# Antibody Fv variants against Arabidopsis MLP328

The target is MLP-like protein 328 (MLP328) from Arabidopsis thaliana.

Target sequence: MATSGTYVTEVPLKGSAEKHYKRWRSENHLFPDAIGHHIQGVTIHDGEWDSHGAIKIWNYTCDGKPEVFKERREIDDENMAVTFRGLEGHVMEQLKVYDVIFQFIQKSPDDIICKITMIWEKQNDDMPEPSNYMKFVKSLAADMDDHVLKA

Starting Fv, numbered sequentially along each chain: VH: EVQLVQSGAEVKKPGSSVKVSCKASGYEFKFSAIGWVRQAPGQGLEWMGWIIPIMGTADYAQKFQGRVTITADESTTTAYMELSGLTSDDTAVYYCARYGPTRWAMDVWGQGTTVTVSS VL: EIVLTQSPDFQSVTPKEKVTITCRASQSIDPHLHWYQQKPDQPPKLLIKYASQSFSGVPSRFSGSGSGTDFTLTINGLEAEDAGTYYCHQSKHMPHTFGPGTKVDIK

Folding the sequences together gives this model.
């Protein structure tokens, strides 16, 4: 029987929710320089760089293993949220559904949270739950913090 | 250490097909894209398409859509490019190249395969 | 698809002089622009990735700059071994495309 679930976590960040959101929404080309030990590259497959419905391909390292991932993004400017819907890649060999939502919420003038929601379904019962991918995406948000703050 | 070794030169007749192989070694084949680039005599570089082996599907430049098929065999760590309906305009050197682990640049190139189309 | 143009088409340059090659894109590709050198009868070799980042083993006389739609490759102090054709390449949007090339000869 297939297993599915939803992980939710909050990552405390500093500065402006709008600047963090802009980084994740529109400035993915800055990721390799900012957090290069996690993200080695990103290219656009279809659509415009910063548009709703665009498809991008990412190179990253998760748990010391290089991986590649193709996603379609959904943009929600009203809630400062971007969703990455999994299409193809290493993660999709394990999961048939893998959607990751990053939402940036201003808590005070200098404090924000990044609320990360991961919606997932295993390819089959033999596959592990994607806890390592949740750990990975939390690390992305946390490690990007310093770079956004200095920009 | 990272190498791409291509199959040998081919002479083909118009209307036929050619399939060029690209044997990869020294890196994790499944995880890096391999692109195919051709160069007609005295001309510039022309991107044909690519494949990321783990993804199972290739993407092609519009000019070659319908005539080119790019595949990868993980068990032999070999990529292939097949071009059909050959004309004299397809006479060129055909290169495979690996997209490196960072920045989506082509960091390692095969030696090239000369394909000559003549009647 | 994104069209790249290069200028000039050809340069004949005295050794030790500075070479400047420009690449212009039909829309922003920042910073997904790479530079390659090709010598006669050889495959291209990567010189610069991501507009300005030198690839391993590339002599320091080669540098890249630019952003948005306008990019420059500079050879500061041309050596005889640098003769060849230089190509820009964008990997921001499918299909990935190359510029038409700039041939550099030694005077």
């Amino acid at each position: 029987m297939a297993t599915s679930g939803t992980y939710v976590t909050e990552v405390p960040l500093k500065g402006s929710a709008e600047k963090h959101y802009k980084r994740w929404r529109s400035e993915n080309h800055l990721f390799p320089d900012a957090i290069g030990h996690h993200i080695q590259g990103v290219t656009i497959h279809d659509g415009e760089w910063d548009s709703h419905g665009a498809i991008k391909i990412w190179n990253y390292t998760c748990d010391g293993k290089p991986e590649v991932f193709k996603e379609r993004r959904e943009i929600d400017d009203e809630n400062m949220a971007v969703t990455f819907r999994g299409l193809e890649g290493h993660v999709m060999e394990q999961l048939k559904v893998y959607d990751v939502i990053f939402q940036f919420i201003q808590k005070s003038p200098d404090d924000i949270i990044c609320k990360i929601t991961m919606i997932w379904e295993k390819q089959n019962d033999d596959m592990p739950e994607p806890s390592n991918y949740m750990k990975f995406v939390k690390s992305l948000a946390a490690d990007m913090d310093d770079h956004v703050l200095k920009a | 250490e990272v190498q791409l070794v291509q199959s040998g030169a081919e002479v083909k007749k118009p209307g036929s097909s050619v399939k060029v192989s690209c044997k990869a070694s020294g890196y994790e084949f499944k995880f890096s894209a391999i692109g195919w680039v051709r160069q007609a005599p005295g001309q510039g570089l022309e991107w044909m398409g690519w494949i990321i082996p783990i993804m199972g599907t290739a993407d092609y430049a519009q000019k070659f859509q319908g005539r080119v098929t790019i595949t990868a065999d993980e068990s032999t760590t070999t990529a292939y490019m097949e071009l059909s309906g050959l004309t004299s305009d397809d006479t060129a050197v055909y290169y495979c190249a690996r997209y490196g682990p960072t920045r989506w640049a082509m960091d390692v190139w095969g030696q090239g395969t000369t394909v000559t189309v003549s009647s | 698809e994104i069209v790249l143009t290069q200028s000039p088409d050809f340069q004949s340059v005295t050794p030790k002089e500075k070479v400047t090659i420009t690449c212009r894109a039909s829309q922003s590709i920042d910073p997904h622009l790479h530079w390659y050198q090709q010598k006669p009868d050889q495959p291209p070799k990567l010189l610069i990735k991501y507009a300005s980042q030198s690839f391993s083993g590339v002599p320091s006389r080669f540098s890249g700059s630019g952003s948005g739609t306008d990019f420059t490759l500079t050879i500061n102090g041309l050596e005889a071994e640098d003769a060849g054709t230089y190509y820009c390449h964008q990997s921001k949007h499918m299909p990935h495309t190359f510029g038409p090339g700039t041939k550099v000869d030694i005077k």

None of these binders has been made or assayed; all structures and binding effects are computed predictions.

## The heavy- and light-chain loops

The VH W50T + VL M94H change seems to hurt predicted binding badly. In the starting design, which is the template until a mutant betters it, VH Trp50 rests on target Ile57, while VL Met94 lies against target His45 and pairs its backbone with target Ile44. The mutant cannot be placed reliably on the target. Lost hydrophobic packing is a plausible cause, though neither substitution can be singled out.

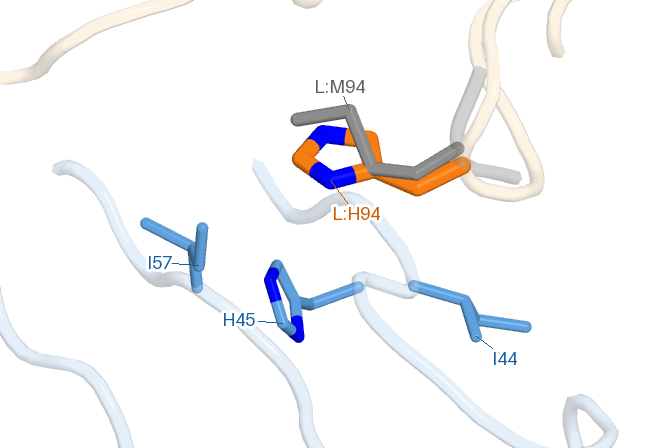
VL M94H near target Ile44, His45 and Ile57, with the old side chain in gray, the new one in orange and target residues in blue. Dashes in these pictures mark polar contacts in a single prediction; the description keeps to bonds found in a majority of the models.

Entry for VH K30H + VH T57K. Predicted verdict: impaired binder. VH Lys30 forms a salt bridge with target Glu93, whereas the shorter, mostly neutral histidine only grazes target His90. At VH position 57, threonine brushes target Glu88 and lysine finds no lasting partner. The missing charge pair may account for the decline, and the template is kept.

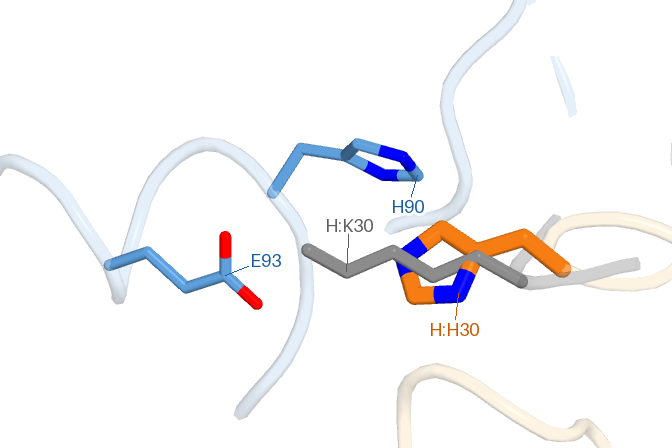
VH K30H, shown with target His90 and Glu93.

After VH F31L + VL D30S, the binder is expected to lose affinity relative to the template. VH Phe31 sits against target His90, and VL Asp30 makes marginal contact with target His29. The mutant has no dependable bound model, so contacts cannot show which substitution is responsible. Both are dropped.

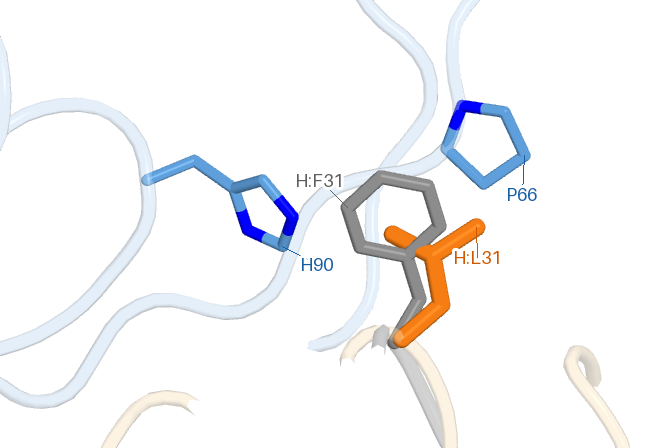
VH F31L beside target Pro66 and His90.

The entry for VH K30R + VL P31R lists its predicted effect on binding as favorable. VH Arg30 preserves the salt bridge to target Glu93. VL Arg31 gives up the proline's contact with target His29 and just reaches target Asp33. Nearby, VL Asp30 settles against that histidine and VL Gln53 loses its hydrogen bond to the aspartate. Arginine's broad guanidinium group may suit these acidic target residues, but the credit cannot be divided. This mutant becomes the template.

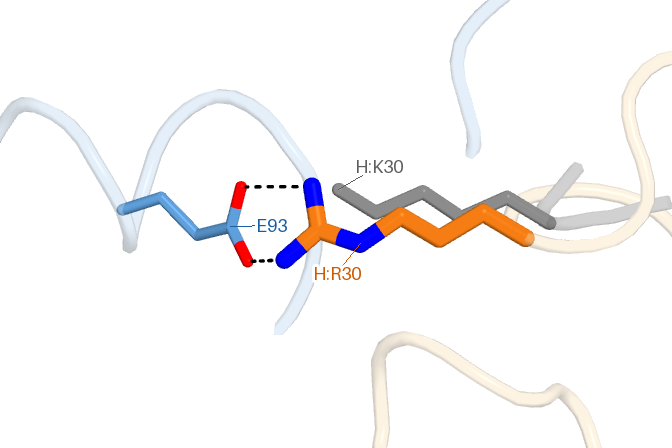
VH K30R with target Glu93.

## CDR-H2 and CDR-H3 on the target's strands

When it comes to VH T57Y, modelled binding gets much worse. VH Thr57 only skims target Glu88, yet with tyrosine there the Fv finds no convincing placement. So faint a contact does not explain the loss; perhaps the site has no room for a large ring. Threonine stays.

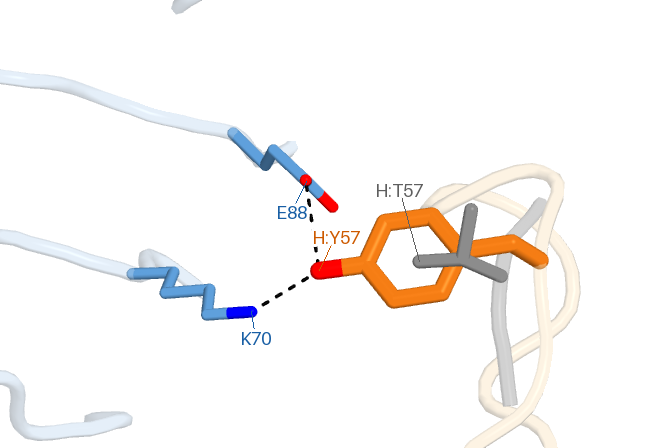
VH T57Y near target Lys70 and Glu88.

Owing to VH W104R, the complex is predicted to weaken sharply. VH Trp104 spreads across target Gly41, Val42, Thr43, Ile57 and Asn59, and also hydrogen-bonds to that asparagine. With arginine, the binding geometry becomes uncertain. A flexible, charged side chain is probably a poor stand-in for a flat indole on these strands, and the template keeps tryptophan.

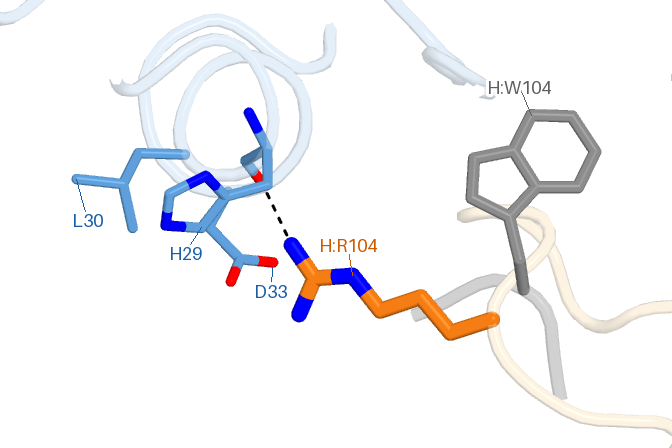
VH W104R, with the old binder laid onto the new pose and target His29, Leu30 and Asp33 drawn.

The VH I52F change seems to do serious harm to predicted binding. VH Ile52 nestles against target Ile57 and Val68, an aliphatic patch, and the phenylalanine mutant yields no trustworthy complex. Both side chains are hydrophobic, which suggests that shape matters here as well. The substitution is set aside.

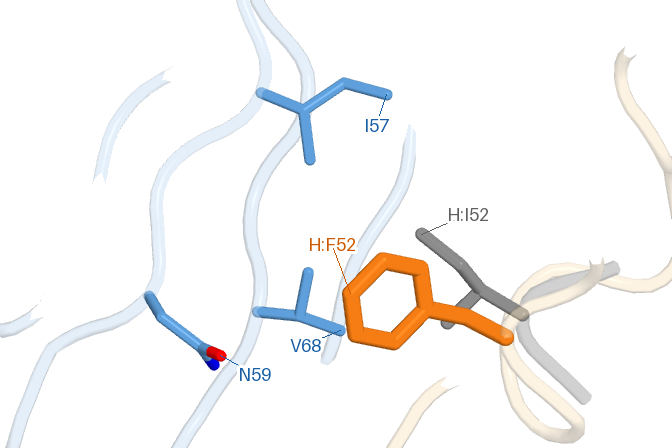
VH I52F among target Ile57, Asn59 and Val68.

Entry for VH P101T. Computed verdict: impaired binder. Proline and threonine both make only glancing contact with target Gln40 and Asn59. Elsewhere, VH Trp50 and VH Ile52 come away from target Ile57, although VH Arg103 gains a hydrogen bond to the backbone of target Pro32. Proline may matter by restraining CDR-H3 and so setting how the heavy chain sits. It is retained.

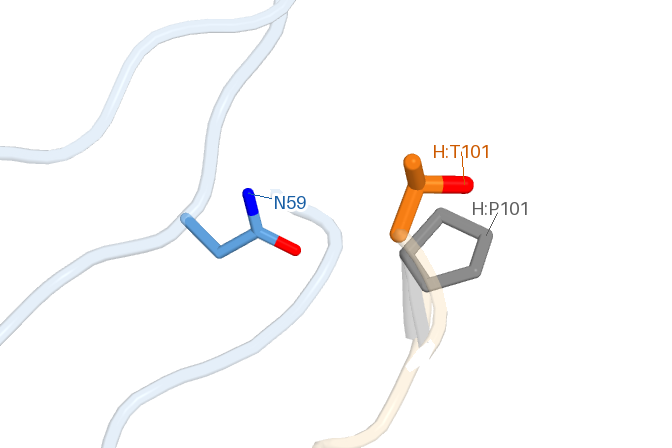
VH P101T next to target Asn59.

After VH I52G, the binder is expected to show a large loss in affinity against the template. Glycine leaves no side chain to cover target Ile57 and Val68, and no well-defined binding mode emerges. Taken with the phenylalanine mutant, this suggests that the patch prefers isoleucine's compact, branched shape. The template is unchanged.

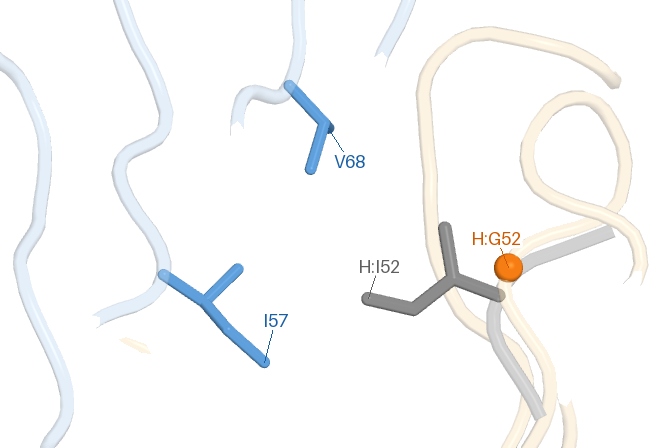
VH I52G with target Ile57 and Val68.

## The light chain and neighboring CDR-H3

The entry for VL H93N lists its predicted effect as slightly favorable. Both residues lie against target Ile44, but asparagine adds a hydrogen bond to target Trp49. Meanwhile VL His32 takes over from VL Tyr50 in bonding to the backbone of target His29. The small amide may be better placed for polar contact than the ring it replaces. VL Asn93 is carried forward.

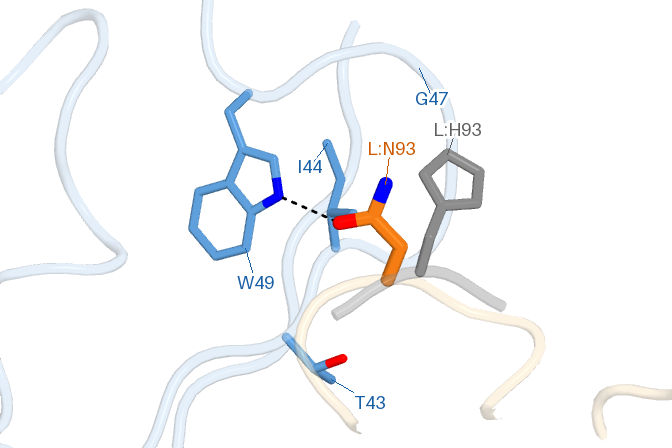
VL H93N with target Thr43, Ile44, Gly47 and Trp49.

With VH R103N + VL D30F, modelled binding gets better. VH Asn103 keeps the backbone pairing with target Gln40 but gives up arginine's salt bridge to target Asp33 and its contact with target Pro32. VL Phe30 loses the aspartate's hydrogen bond to target His29, yet lies against both that residue and target Trp49. Aromatic packing may outweigh the lost charge pair, though neither substitution is tried alone. Both enter the template.

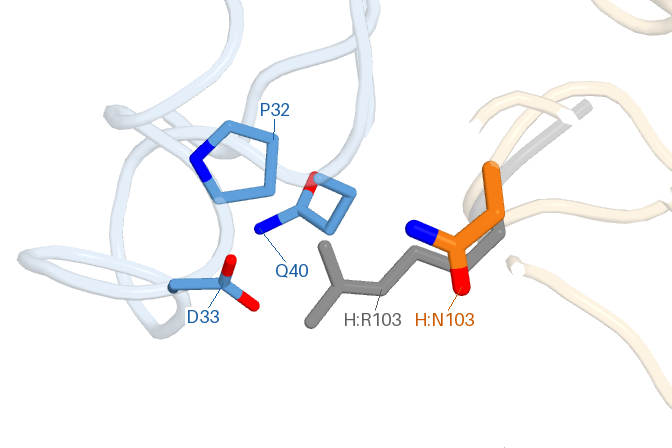
VH R103N near target Pro32, Asp33 and Gln40.

The VH P101Y change seems to hurt predicted binding a little. Despite its size, tyrosine engages target Gln40 and Asn59 as faintly as proline does. Among other shifts, VH Ile54 leaves target His90, and VL Phe30 exchanges target Trp49 for target Leu30 and Asp33. As with threonine, the effect looks indirect, and proline stays.

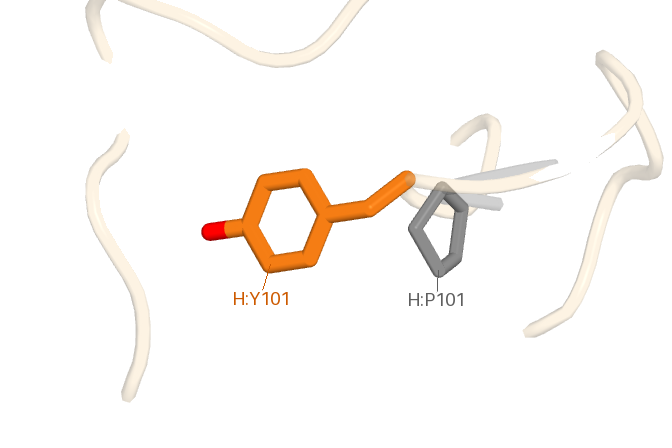
VH P101Y, with no target residue close enough to be drawn.

Entry for VL K92S. Predicted verdict: improved binder. The main-chain hydrogen bonds to target Thr43 and Ile44 persist, and where lysine leans on target Trp49, serine hydrogen-bonds to it. VL Tyr50 also engages target Asp33, while VL His32 loses its bond to the backbone of target Val42. A short polar residue appears to fit beside the indole better than a long charged one. This mutant is the new template.

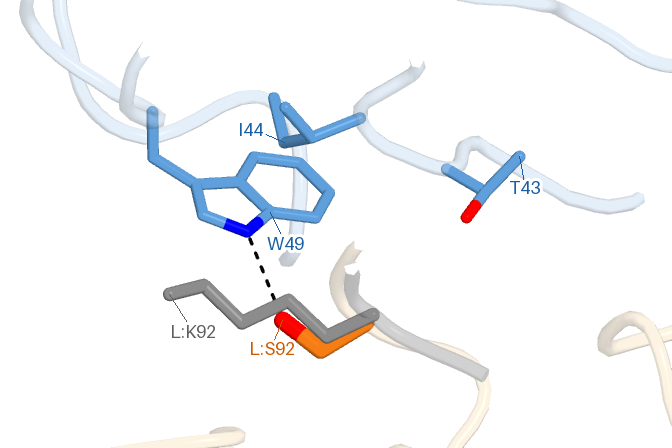
VL K92S beside target Thr43, Ile44 and Trp49.

After VL Y50N + VL M94S, affinity is expected to fall far below the template's. VL Tyr50 both rests on and hydrogen-bonds to target Asp33, which asparagine scarcely reaches. VL Ser94 keeps the backbone pairing with target Ile44 but loses methionine's contact with target His45. The bonds from VH Asp59 to target His45 and from VH Asn103 to target Gln40 also disappear. Either shortened side chain may leave a gap, and neither is kept.

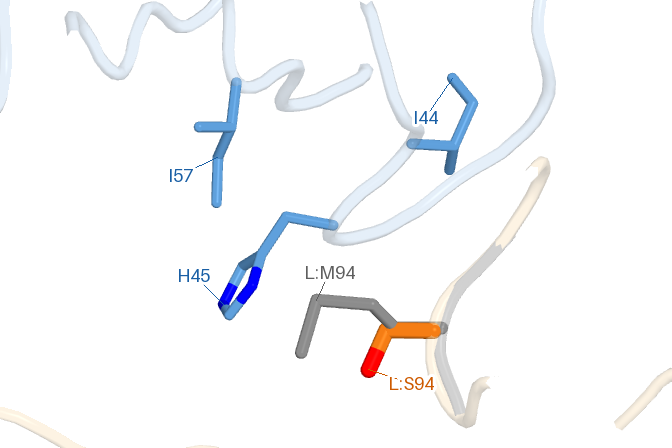
VL M94S with target Ile44, His45 and Ile57.

## The target's His90 patch and the light-chain side

The entry for VH F31T + VL M94L lists its computed effect on binding as slightly favorable. VH Phe31 contacts target His90, whereas threonine also fits against target Pro66 and Glu67 and adds a hydrogen bond to the histidine. VL Leu94 reproduces methionine's contacts with target Ile44 and His45, and the backbone of VH Pro101 gains a bond to target Asn59. The new contacts point to threonine, but leucine may contribute. Both join the template.

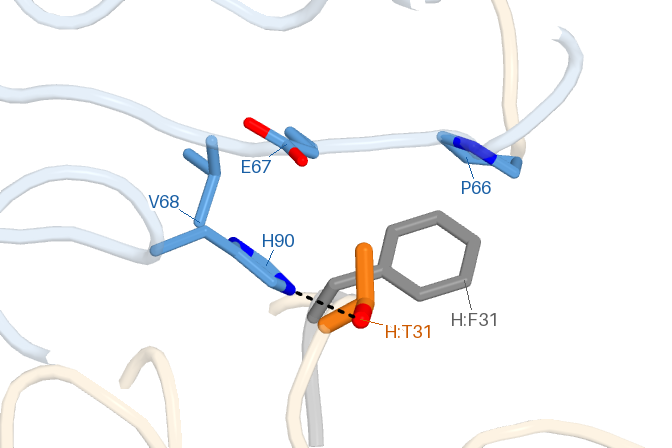
VH F31T among target Pro66, Glu67, Val68 and His90.

As for VL S91L, predicted binding stays about where it was. Both residues hydrogen-bond to target Thr43 through the main chain, which may explain the tolerance. Other contacts shift without net benefit: VH Trp104 gains target Gln40, for example, while VH Trp50 and VH Ile52 lose target Ile57. The template keeps serine.

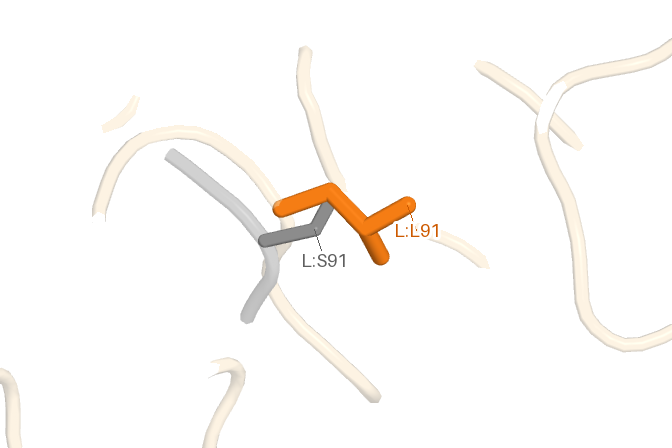
VL S91L, with no target residue near enough to appear.

Owing to VH I52W + VH M55K, the modelled complex weakens. VH Trp52 still touches target Val68 but trades target Ile57 for Asn59. VH Met55 stretches over target Val68, Phe69, Lys70 and Glu88, whereas lysine holds none of them steadily, and VH Thr31 loses target His90. A positive charge may be unwelcome near target Lys70, though the other mutants at VH position 52 make tryptophan suspect too. Both are dropped.

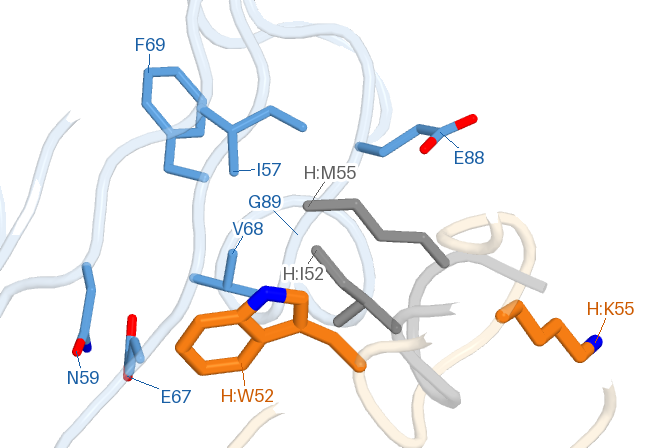
VH I52W + VH M55K with target Ile57, Asn59, Glu67, Val68, Phe69, Glu88 and Gly89.

The VH I54Y + VL F30S change seems to hurt predicted binding severely. VH Tyr54 keeps isoleucine's contacts with target His90 and Glu93 and adds hydrogen bonds to target Gly89 and Glu93, but VH Thr31 loses its bond to target His90 and its hold on target Pro66 and Glu67. VL Ser30 still meets target His29 but, unlike phenylalanine, misses target Trp49. A displaced neighbor, lost aromatic packing or both may cancel the value of the new bonds. The template stands.

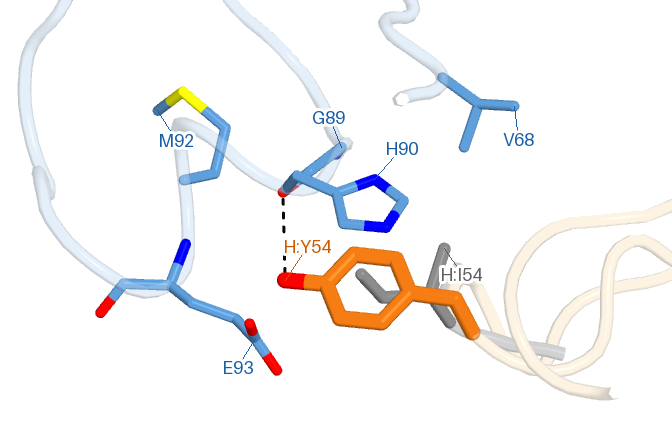
VH I54Y near target Val68, Gly89, His90, Met92 and Glu93.

## The whole interface

The best design overall is the template reached with VH F31T + VL M94L. Relative to the start it carries K30R + F31T + R103N in VH and D30F + P31R + K92S + H93N + M94L in VL. It is predicted to bind far better than the start, and its interface is modelled with confidence.

Final Fv: VH: EVQLVQSGAEVKKPGSSVKVSCKASGYEFRTSAIGWVRQAPGQGLEWMGWIIPIMGTADYAQKFQGRVTITADESTTTAYMELSGLTSDDTAVYYCARYGPTNWAMDVWGQGTTVTVSS VL: EIVLTQSPDFQSVTPKEKVTITCRASQSIFRHLHWYQQKPDQPPKLLIKYASQSFSGVPSRFSGSGSGTDFTLTINGLEAEDAGTYYCHQSSNLPHTFGPGTKVDIK

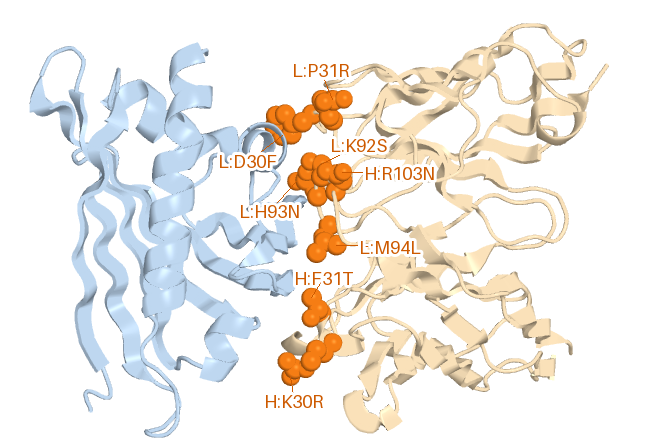
The final complex, with the target in pale blue, the binder in pale orange and side chains that differ from the start as orange spheres.

On the target's strands, the predictions favor a closely fitted hydrophobic core: VH Trp104 across target Gly41 to Thr43, VH Trp50 and VH Ile52 on target Ile57, and VH Met55 over target Val68 to Lys70. Proline is preferred at VH position 101, probably for loop shape. Around target His90 and Glu93, the favored combination is a long cation at VH position 30, threonine at 31 and isoleucine at 54.

In VL, the predictions favor a CDR-L3 backbone bonded to target Thr43 and Ile44, with small polar residues at positions 92 and 93 hydrogen-bonding to target Trp49. Paired substitutions, which are weaker evidence, support aromatic residues at VL positions 30 and 50, and leucine or methionine at VL position 94 against target His45.

The predictions argue against a charge in place of VH Trp104, rings or glycine at VH position 52, large side chains at VH position 57, and trimming the residues that pack on the target down to small polar ones without gaining contacts in return. Extra hydrogen bonds appear worthwhile when the surrounding packing survives.